User: The starting design is a nanobody against RaiA, the ribosome-associated translation inhibitor from Pseudomonadota. How does it sit?

Target: MKLPLQVSFHGIDRSEALENLIAKEVEGLHKFDADLISCRVAIESEGRHQNQGRECSVRVALNAPGHEFIMNTKNEDAHAAVRAAFDSLARQVKDNAAKRRGN

Nanobody: QVQLQESGGGLVQAGGSLRLSCAVSGITISRYYMYWYRQAPGKQRELVAIIDTGGSTTYADSAKGRFTISRDNTKNTVYLQMDNLKPEDTAVYYCNAFNVYGGYWGQGTQVTVSS

Predicted complex (target, then binder):
Amino acid sequence: MKLPLQVSFHGIDRSEALENLIAKEVEGLHKFDADLISCRVAIESEGRHQNQGRECSVRVALNAPGHEFIMNTKNEDAHAAVRAAFDSLARQVKDNAAKRRGN
Amino acid sequence: QVQLQESGGGLVQAGGSLRLSCAVSGITISRYYMYWYRQAPGKQRELVAIIDTGGSTTYADSAKGRFTISRDNTKNTVYLQMDNLKPEDTAVYYCNAFNVYGGYWGQGTQVTVSS
């Protein structure tokens, strides 16, 4: 069963490639923890400096029974920000699952 | 300090209607995706409806055609109109705001639909 996933974009065009990357990352997390309830990802791009590329901010909220995993990342490359957020979330999910089985 | 306060829940007979409100303080909802979730006893919390910053809406299959989410950015409030209510709609309903700057949950309001 697919984990419910909602992706929001602000200040950046929707990207099928980015949505597909996120969906793949979420599926990977769901394999680690089948009790996950939902995932929300917000992506925003804003100009930080006039003569540089836009910086992308990513926030992921991953809902589980009685707990919510949160990660924020930033990168000039939206894909890199997404990958970094999900790499960190994977560690959190894995650690939480180990705690639930016992220390 | 951010506060989301749901109201408008209660006991209603099957086939009836309720309008939920979520009054928000501490943030301006215009920059947030706004959500309604619900959680029935012994079940996982599930999405009901979404309204994006531009007013576009998305509904869970269980809500389509019966529920309507709306927002009033001038009152900083989100609504869920629930029509043709069924006993399976009985749950605590939660409002949520989400974007890159934050994610906030309300305390929930109980909706009970009797047969």
């Amino acid at each position: 069963m697919k984990l419910p996933l909602q992706v929001s974009f602000h200040g950046i065009d929707r990207s099928e490639a980015l949505e597909n990357l996120i969906a793949k990352e979420v599926e990977g997390l769901h394999k680690f923890d089948a009790d996950l309830i939902s995932c929300r990802v917000a992506i925003e791009s804003e100009g930080r400096h006039q003569n540089q590329g836009r910086e992308c901010s990513v926030r992921v909220a991953l809902n589980a029974p009685g707990h919510e995993f949160i990660m924020n990342t930033k990168n000039e490359d939206a894909h890199a920000a997404v990958r970094a957020a999900f790499d960190s979330l994977a560690r959190q999910v894995k650690d939480n699952a180990a705690k639930r089985r016992g220390n | 300090q951010v506060q989301l306060q749901e109201s408008g829940g209660g006991l209603v007979q099957a086939g009836g209607s309720l309008r939920l409100s979520c009054a928000v303080s501490g943030i301006t909802i215009s920059r947030y995706y706004m959500y309604w979730y619900r959680q029935a006893p012994g079940k996982q919390r599930e999405l009901v409806a979404i309204i994006d910053t531009g007013g576009s809406t998305t509904y869970a299959d269980s809500a389509k055609g019966r529920f309507t989410i709306s927002r009033d950015n001038t009152k900083n409030t989100v609504y869920l109109q629930m029509d043709n209510l069924k006993p399976e709609d009985t749950a605590v309903y939660y409002c949520n705001a989400f974007n890159v700057y934050g994610g906030y949950w309300g305390q929930g309001t109980q909706v009970t639909v009797s047969s």

Advisor: It lies across the target's strands. With each chain numbered sequentially, its CDR3 residue Phe98 covers target Arg40, Val41, Ala42, Arg59 and Ala61, with Val100 alongside. In CDR1, Tyr33 rests on target Ser8, and Tyr35 on target Gln6 and Arg40. All structures and effects here come from comparing computer predictions of the interface, not from measurements.

User: What does V100I do to the nanobody?

Advisor: Val100 sits against target Ala42, Ile43, Glu44 and Ser57. With isoleucine, predicted binding is reduced. The mutant has no reliable pose, though the extra carbon may crowd this spot. Valine stays.

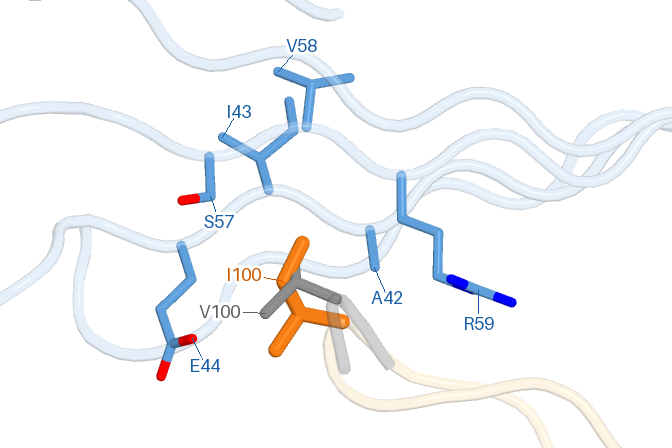
V100I near target Ala42, Ile43, Glu44 and Ser57, with the old side chain gray, the new one orange and target residues blue. Here and below, any dashes link polar atoms that lie close in one sampled model; some don't hold up in repeat predictions, and the text doesn't count them.

User: What about R31K, N96H and N99H together?

Advisor: Arg31 forms a salt bridge with target Glu44, Asn96 hydrogen-bonds to target Arg40, and Asn99 grazes target Ala42 and Arg59. Predicted binding is greatly improved, making this the best design so far.

Lys31 makes a backbone hydrogen bond to target His10, and His96 keeps the bond to target Arg40. His99 hydrogen-bonds to target His10 and lies against it and Glu44. Elsewhere, binder Tyr35 loses its packing with target Arg40, and binder Ile50 with target Gln6. Engaging His10 may help, but no single mutation can take the credit.

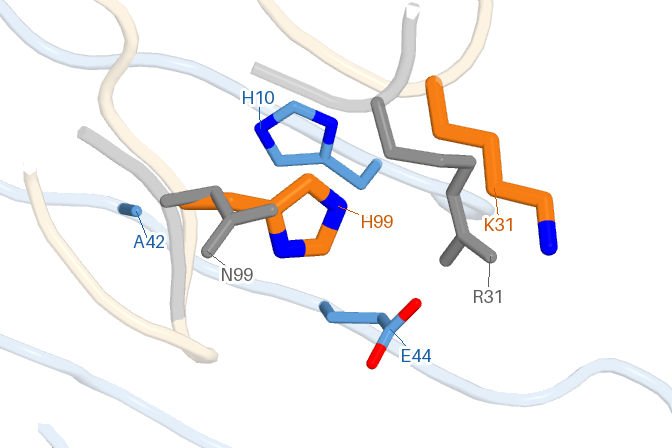
N99H and R31K with target His10, Ala42 and Glu44.

User: And V100I on this new background?

Advisor: Val100 now also touches target Val58 and has a backbone hydrogen bond to target Asn72. The mutation sharply reduces predicted binding. Again no dependable pose emerges, which suggests a close fit around valine in both designs.

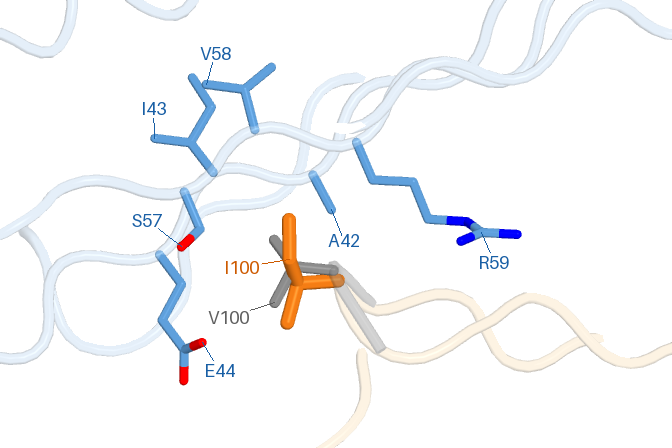
V100I with target Ala42, Glu44, Ser57 and Val58.

User: How does the smaller V100S fare?

Advisor: It alters the same contact with target Ala42 to Glu44, Ser57 and Val58. Predicted binding is greatly reduced, and the placement is uncertain. Serine probably offers too little nonpolar surface to replace valine.

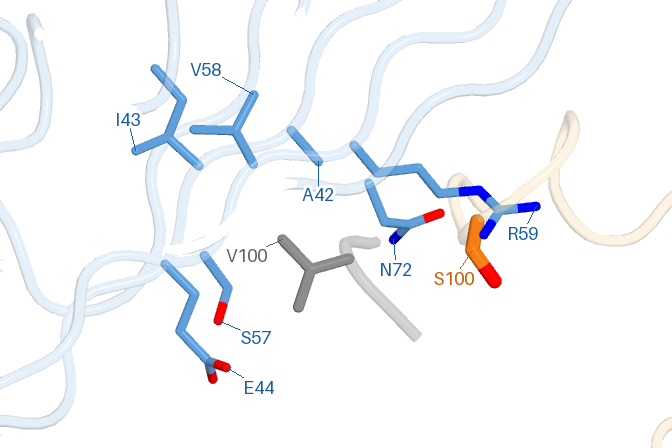
V100S overlaid on the earlier pose, near target Ala42, Ser57 and Asn72.

User: What happens with Y33K?

Advisor: Tyr33 lies against target Ser8 and His10, and hydrogen-bonds to target Arg14 and the Phe9 backbone. Lysine leaves predicted binding much reduced, with no trustworthy pose. A flexible cation is probably a poor substitute for a flat ring, especially near an arginine.

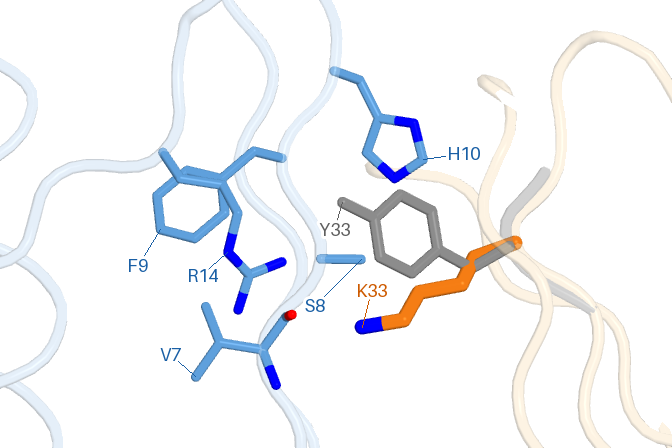
Y33K overlaid on the earlier pose, near target Ser8, His10 and Arg14.

User: And K31S, H96N and V100I combined?

Advisor: Lys31 has its backbone bond to target His10, His96 bonds to target Arg40, and Val100 covers the patch around target Ala42. Together, the mutations strongly reduce predicted binding. The new contacts are unclear. V100I is harmful alone and could account for this, so little can be said of the other two.

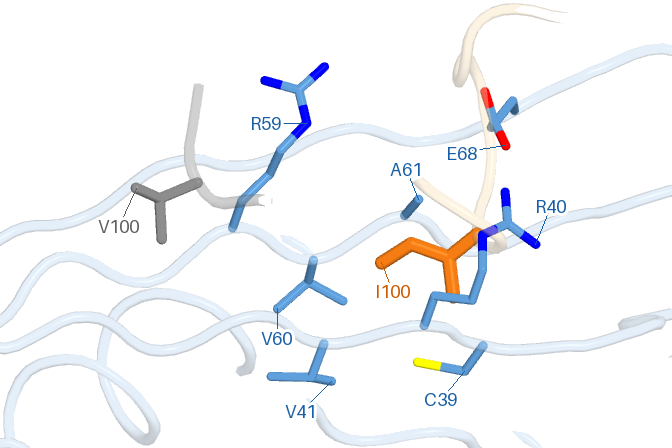
V100I from the triple mutant, overlaid on the earlier pose, with target Arg40, Val41 and Arg59.

User: What does Y33F do?

Advisor: It keeps the ring that meets target Ser8 and His10 but removes the hydroxyl. Predicted binding is greatly reduced, and the nanobody cannot be placed with confidence. The hydroxyl seems to matter, plausibly through the bonds to target Phe9 and Arg14.

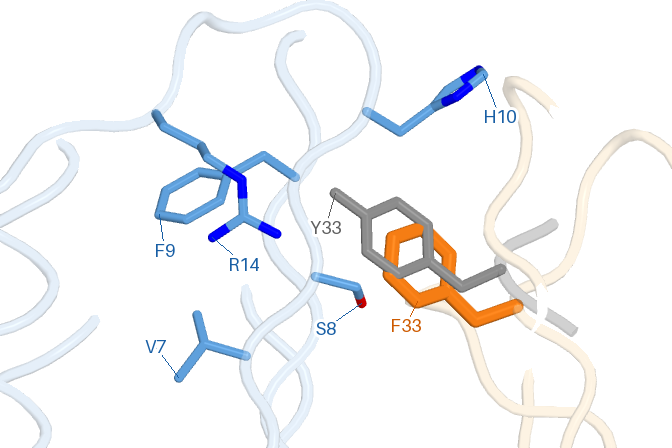
Y33F with target Ser8, Phe9, His10 and Arg14.

User: How about I50D, H96E and F98Y?

Advisor: Ile50, in CDR2, brushes target Gln6, His96 bonds to target Arg40, and Phe98 spans target Arg40 to Ala42, Arg59 and Ala61. The result is a large reduction in predicted binding, without a reliable pose. Burying new acids or a hydroxyl could be costly, but their effects cannot be separated.

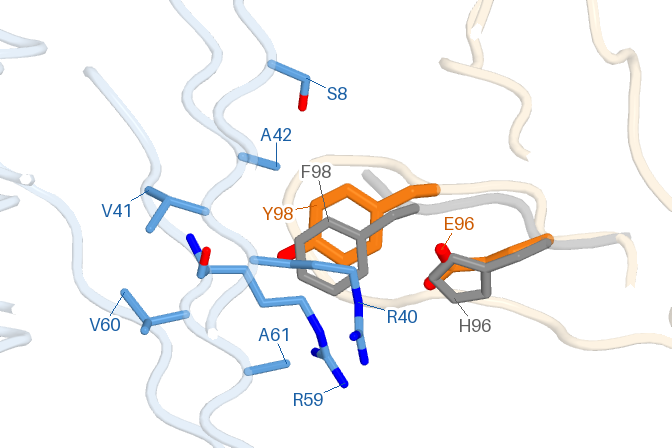
F98Y and H96E overlaid on the earlier pose, near target Arg40, Ala42 and Arg59.

User: And Y32K?

Advisor: Tyr32, in CDR1, only skims target His10. Predicted binding is much reduced, and no clear pose results. So light a contact does not explain the loss, though the ring may help shape the loop.

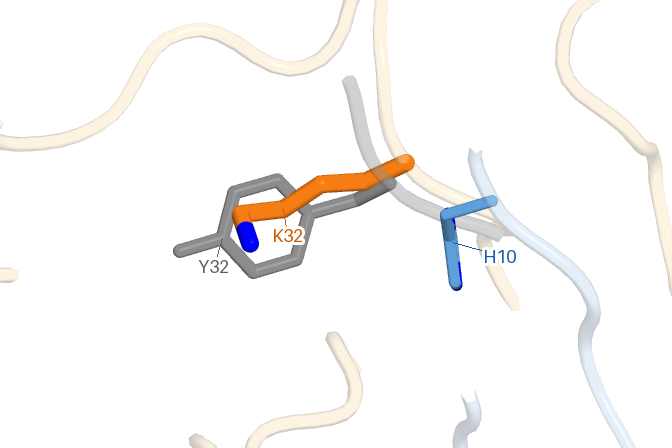
Y32K overlaid on the earlier pose, beside target His10.

User: What comes of F98K?

Advisor: Phe98 bridges two target strands, one carrying Arg40 to Ala42 and the other Arg59 and Ala61. Lysine reduces predicted binding severely. Its contacts are uncertain, but it would replace a broad nonpolar face with a positive charge near two arginines.

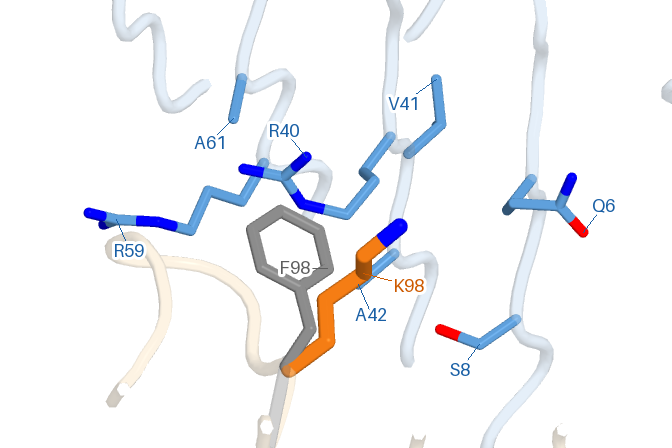
F98K overlaid on the earlier pose, near target Arg40, Ala42 and Arg59.

User: And the nonpolar F98I?

Advisor: This replaces the same ring between target Arg40 and Arg59. Predicted binding is again greatly reduced, with no dependable placement. Nonpolar character alone appears insufficient, perhaps because a branched chain lacks the ring's reach and flatness.

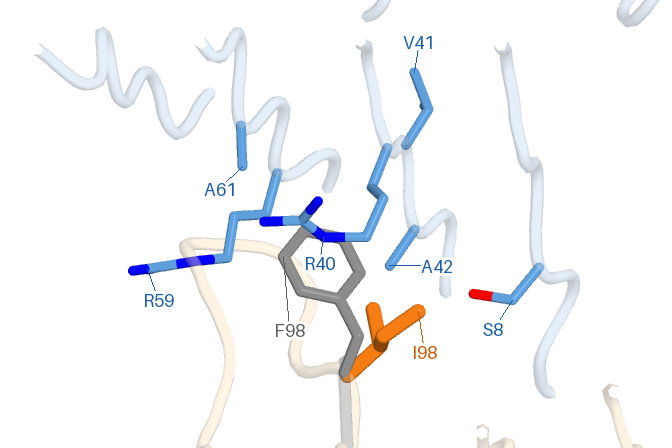
F98I overlaid on the earlier pose, near target Arg40, Arg59 and Ala61.

User: What about Y35H?

Advisor: Tyr35 rests on target Gln6. With histidine, predicted binding is heavily reduced and the pose is in doubt. The smaller, more polar ring may cover the glutamine less well.

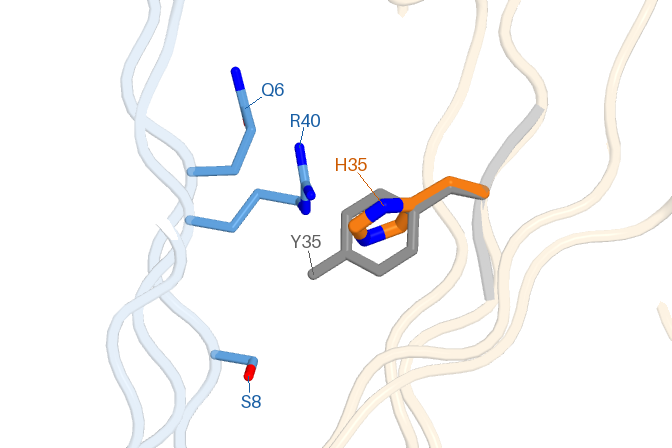
Y35H overlaid on the earlier pose, near target Gln6, Ser8 and Arg40.

User: How do Y32L, Y33E and Y35A fare together?

Advisor: Tyr32 grazes target His10, Tyr33 engages target Ser8 to His10 and Arg14, and Tyr35 meets target Gln6. This mutant's predicted binding is greatly reduced. It has no convincing pose, probably because three aromatic rings vanish at once, though each one's share is unknown.

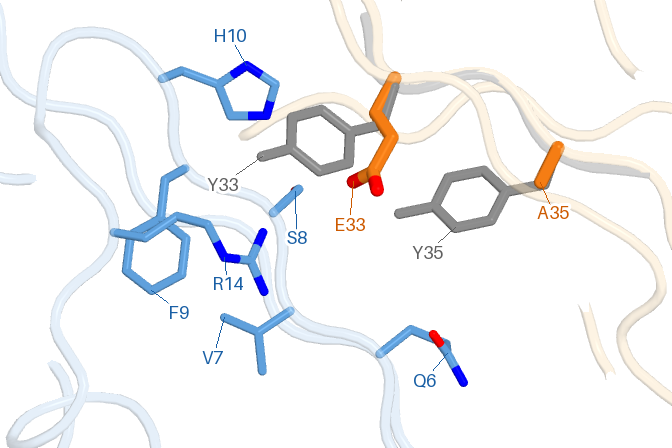
Y33E and Y35A overlaid on the earlier pose, near target Gln6, Ser8 and His10.

User: And Y35S alone?

Advisor: It removes the ring lying on target Gln6. A steep reduction in predicted binding follows, leaving the contacts unresolved. As with histidine, the side chain may be too small to fill tyrosine's space.

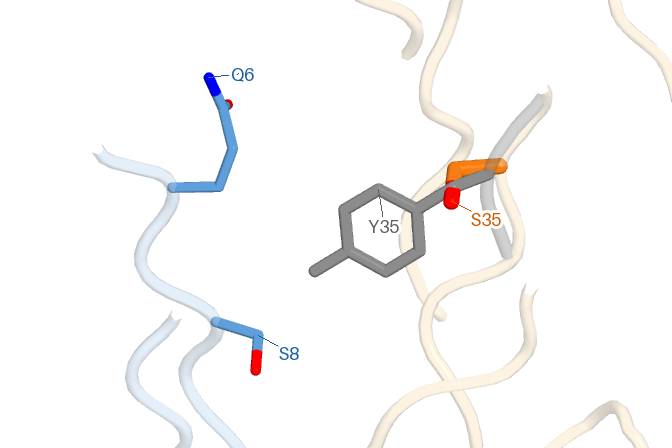
Y35S overlaid on the earlier pose, near target Gln6 and Ser8.

User: What does F98R do?

Advisor: Phe98 covers target Val41, Ala42 and Ala61, along with Arg40 and Arg59. Arginine greatly reduces predicted binding. No firm pose is found, and lost ring packing and charge repulsion are both plausible causes.

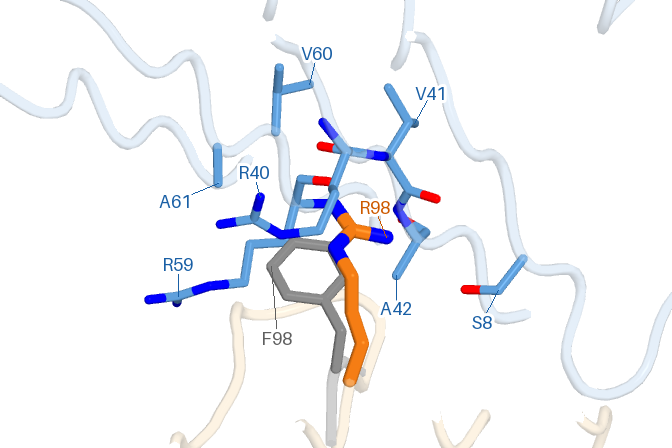
F98R overlaid on the earlier pose, near target Arg40, Arg59 and Ala61.

User: How about Y33L?

Advisor: Tyr33 contacts target Ser8 and His10 and bonds to target Phe9 and Arg14. Predicted binding is sharply reduced, with an uncertain pose. Leucine has neither ring nor hydroxyl, which fits the idea that this position needs the whole tyrosine.

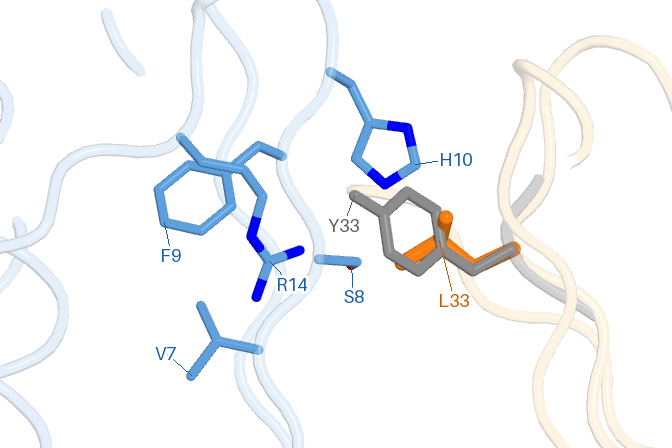
Y33L overlaid on the earlier pose, near target Ser8, Phe9 and Arg14.

User: What happens with H99T?

Advisor: His99 hydrogen-bonds to target His10 and lies against it and Glu44. Predicted binding is improved, and this becomes the best design so far.

Thr99 only brushes target Ala42 and Arg59, while binder Tyr32 now settles against target His10. Two other hydrogen bonds go, from binder Tyr33 to the target Phe9 backbone and from binder Tyr101 to target Glu44. The contacts do not fully explain the gain, but a smaller residue may let the neighboring loops seat better.

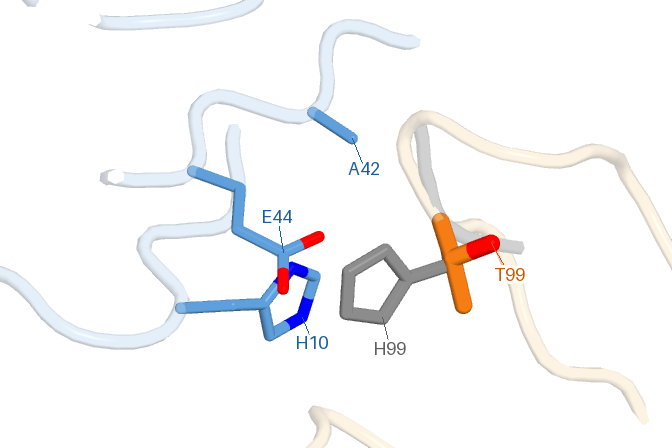
H99T with target His10, Ala42 and Glu44.

User: And Y101W?

Advisor: Tyr101, in CDR3, has only glancing contact with target Glu44, Glu46 and Arg59. Tryptophan reduces predicted binding. It merely skims target Glu44 and Arg59, so the larger ring seems to add bulk without useful packing.

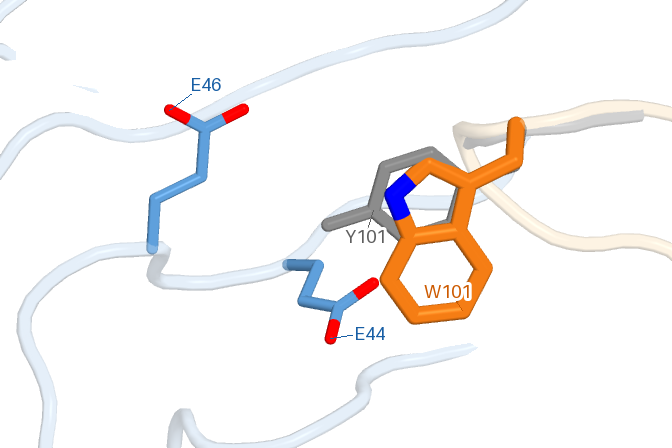
Y101W with target Glu44 and Glu46.

User: What about V100D?

Advisor: Val100 still sits on target Ala42 to Glu44, Ser57 and Val58, with its backbone bond to target Asn72. Predicted binding is greatly reduced, and no reliable pose remains. Aspartate would probably bury a negative charge beside target Glu44.

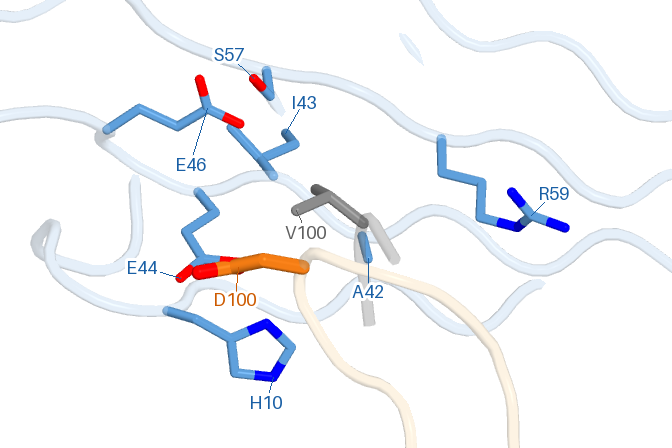
V100D overlaid on the earlier pose, near target Ala42, Glu44 and Ser57.

User: Which design is best overall?

Advisor: The one carrying R31K, N96H and N99T relative to the start. Its predicted binding is greatly improved over the starting design, and its modelled interface is moderately confident.

Final design: QVQLQESGGGLVQAGGSLRLSCAVSGITISKYYMYWYRQAPGKQRELVAIIDTGGSTTYADSAKGRFTISRDNTKNTVYLQMDNLKPEDTAVYYCHAFTVYGGYWGQGTQVTVSS

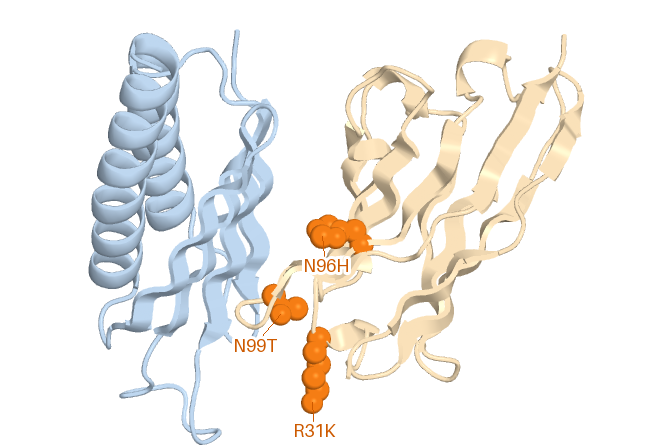
The final complex, with the target pale blue, the binder pale orange and side chains that differ from the start as orange spheres.

User: What does this target want from a binder?

Advisor: The predictions favor closely fitted, uncharged side chains across its strands. In CDR3, that means phenylalanine at 98, between target Arg40 and Arg59, and valine at 100, over target Ala42 to Glu44. Binder His96 bonds to and packs against target Arg40, though its benefit, like that of Lys31, is never isolated. At 99, threonine is favored over histidine despite touching less.

In CDR1, they favor tyrosines: Tyr32 on target His10, Tyr33 on target Ser8 and Phe9 with a backbone bond to His10, and Tyr35 on target Gln6. Framework Gln44 and Leu47 also touch target Ile37 and Gln6, respectively, but are untested.

The predictions argue against charge at binder positions 32, 33, 98 and 100, and against smaller residues at 35. Even conservative mutations such as Y33F, V100I and Y101W reduce predicted binding, so exact shape appears to matter as much as chemical class.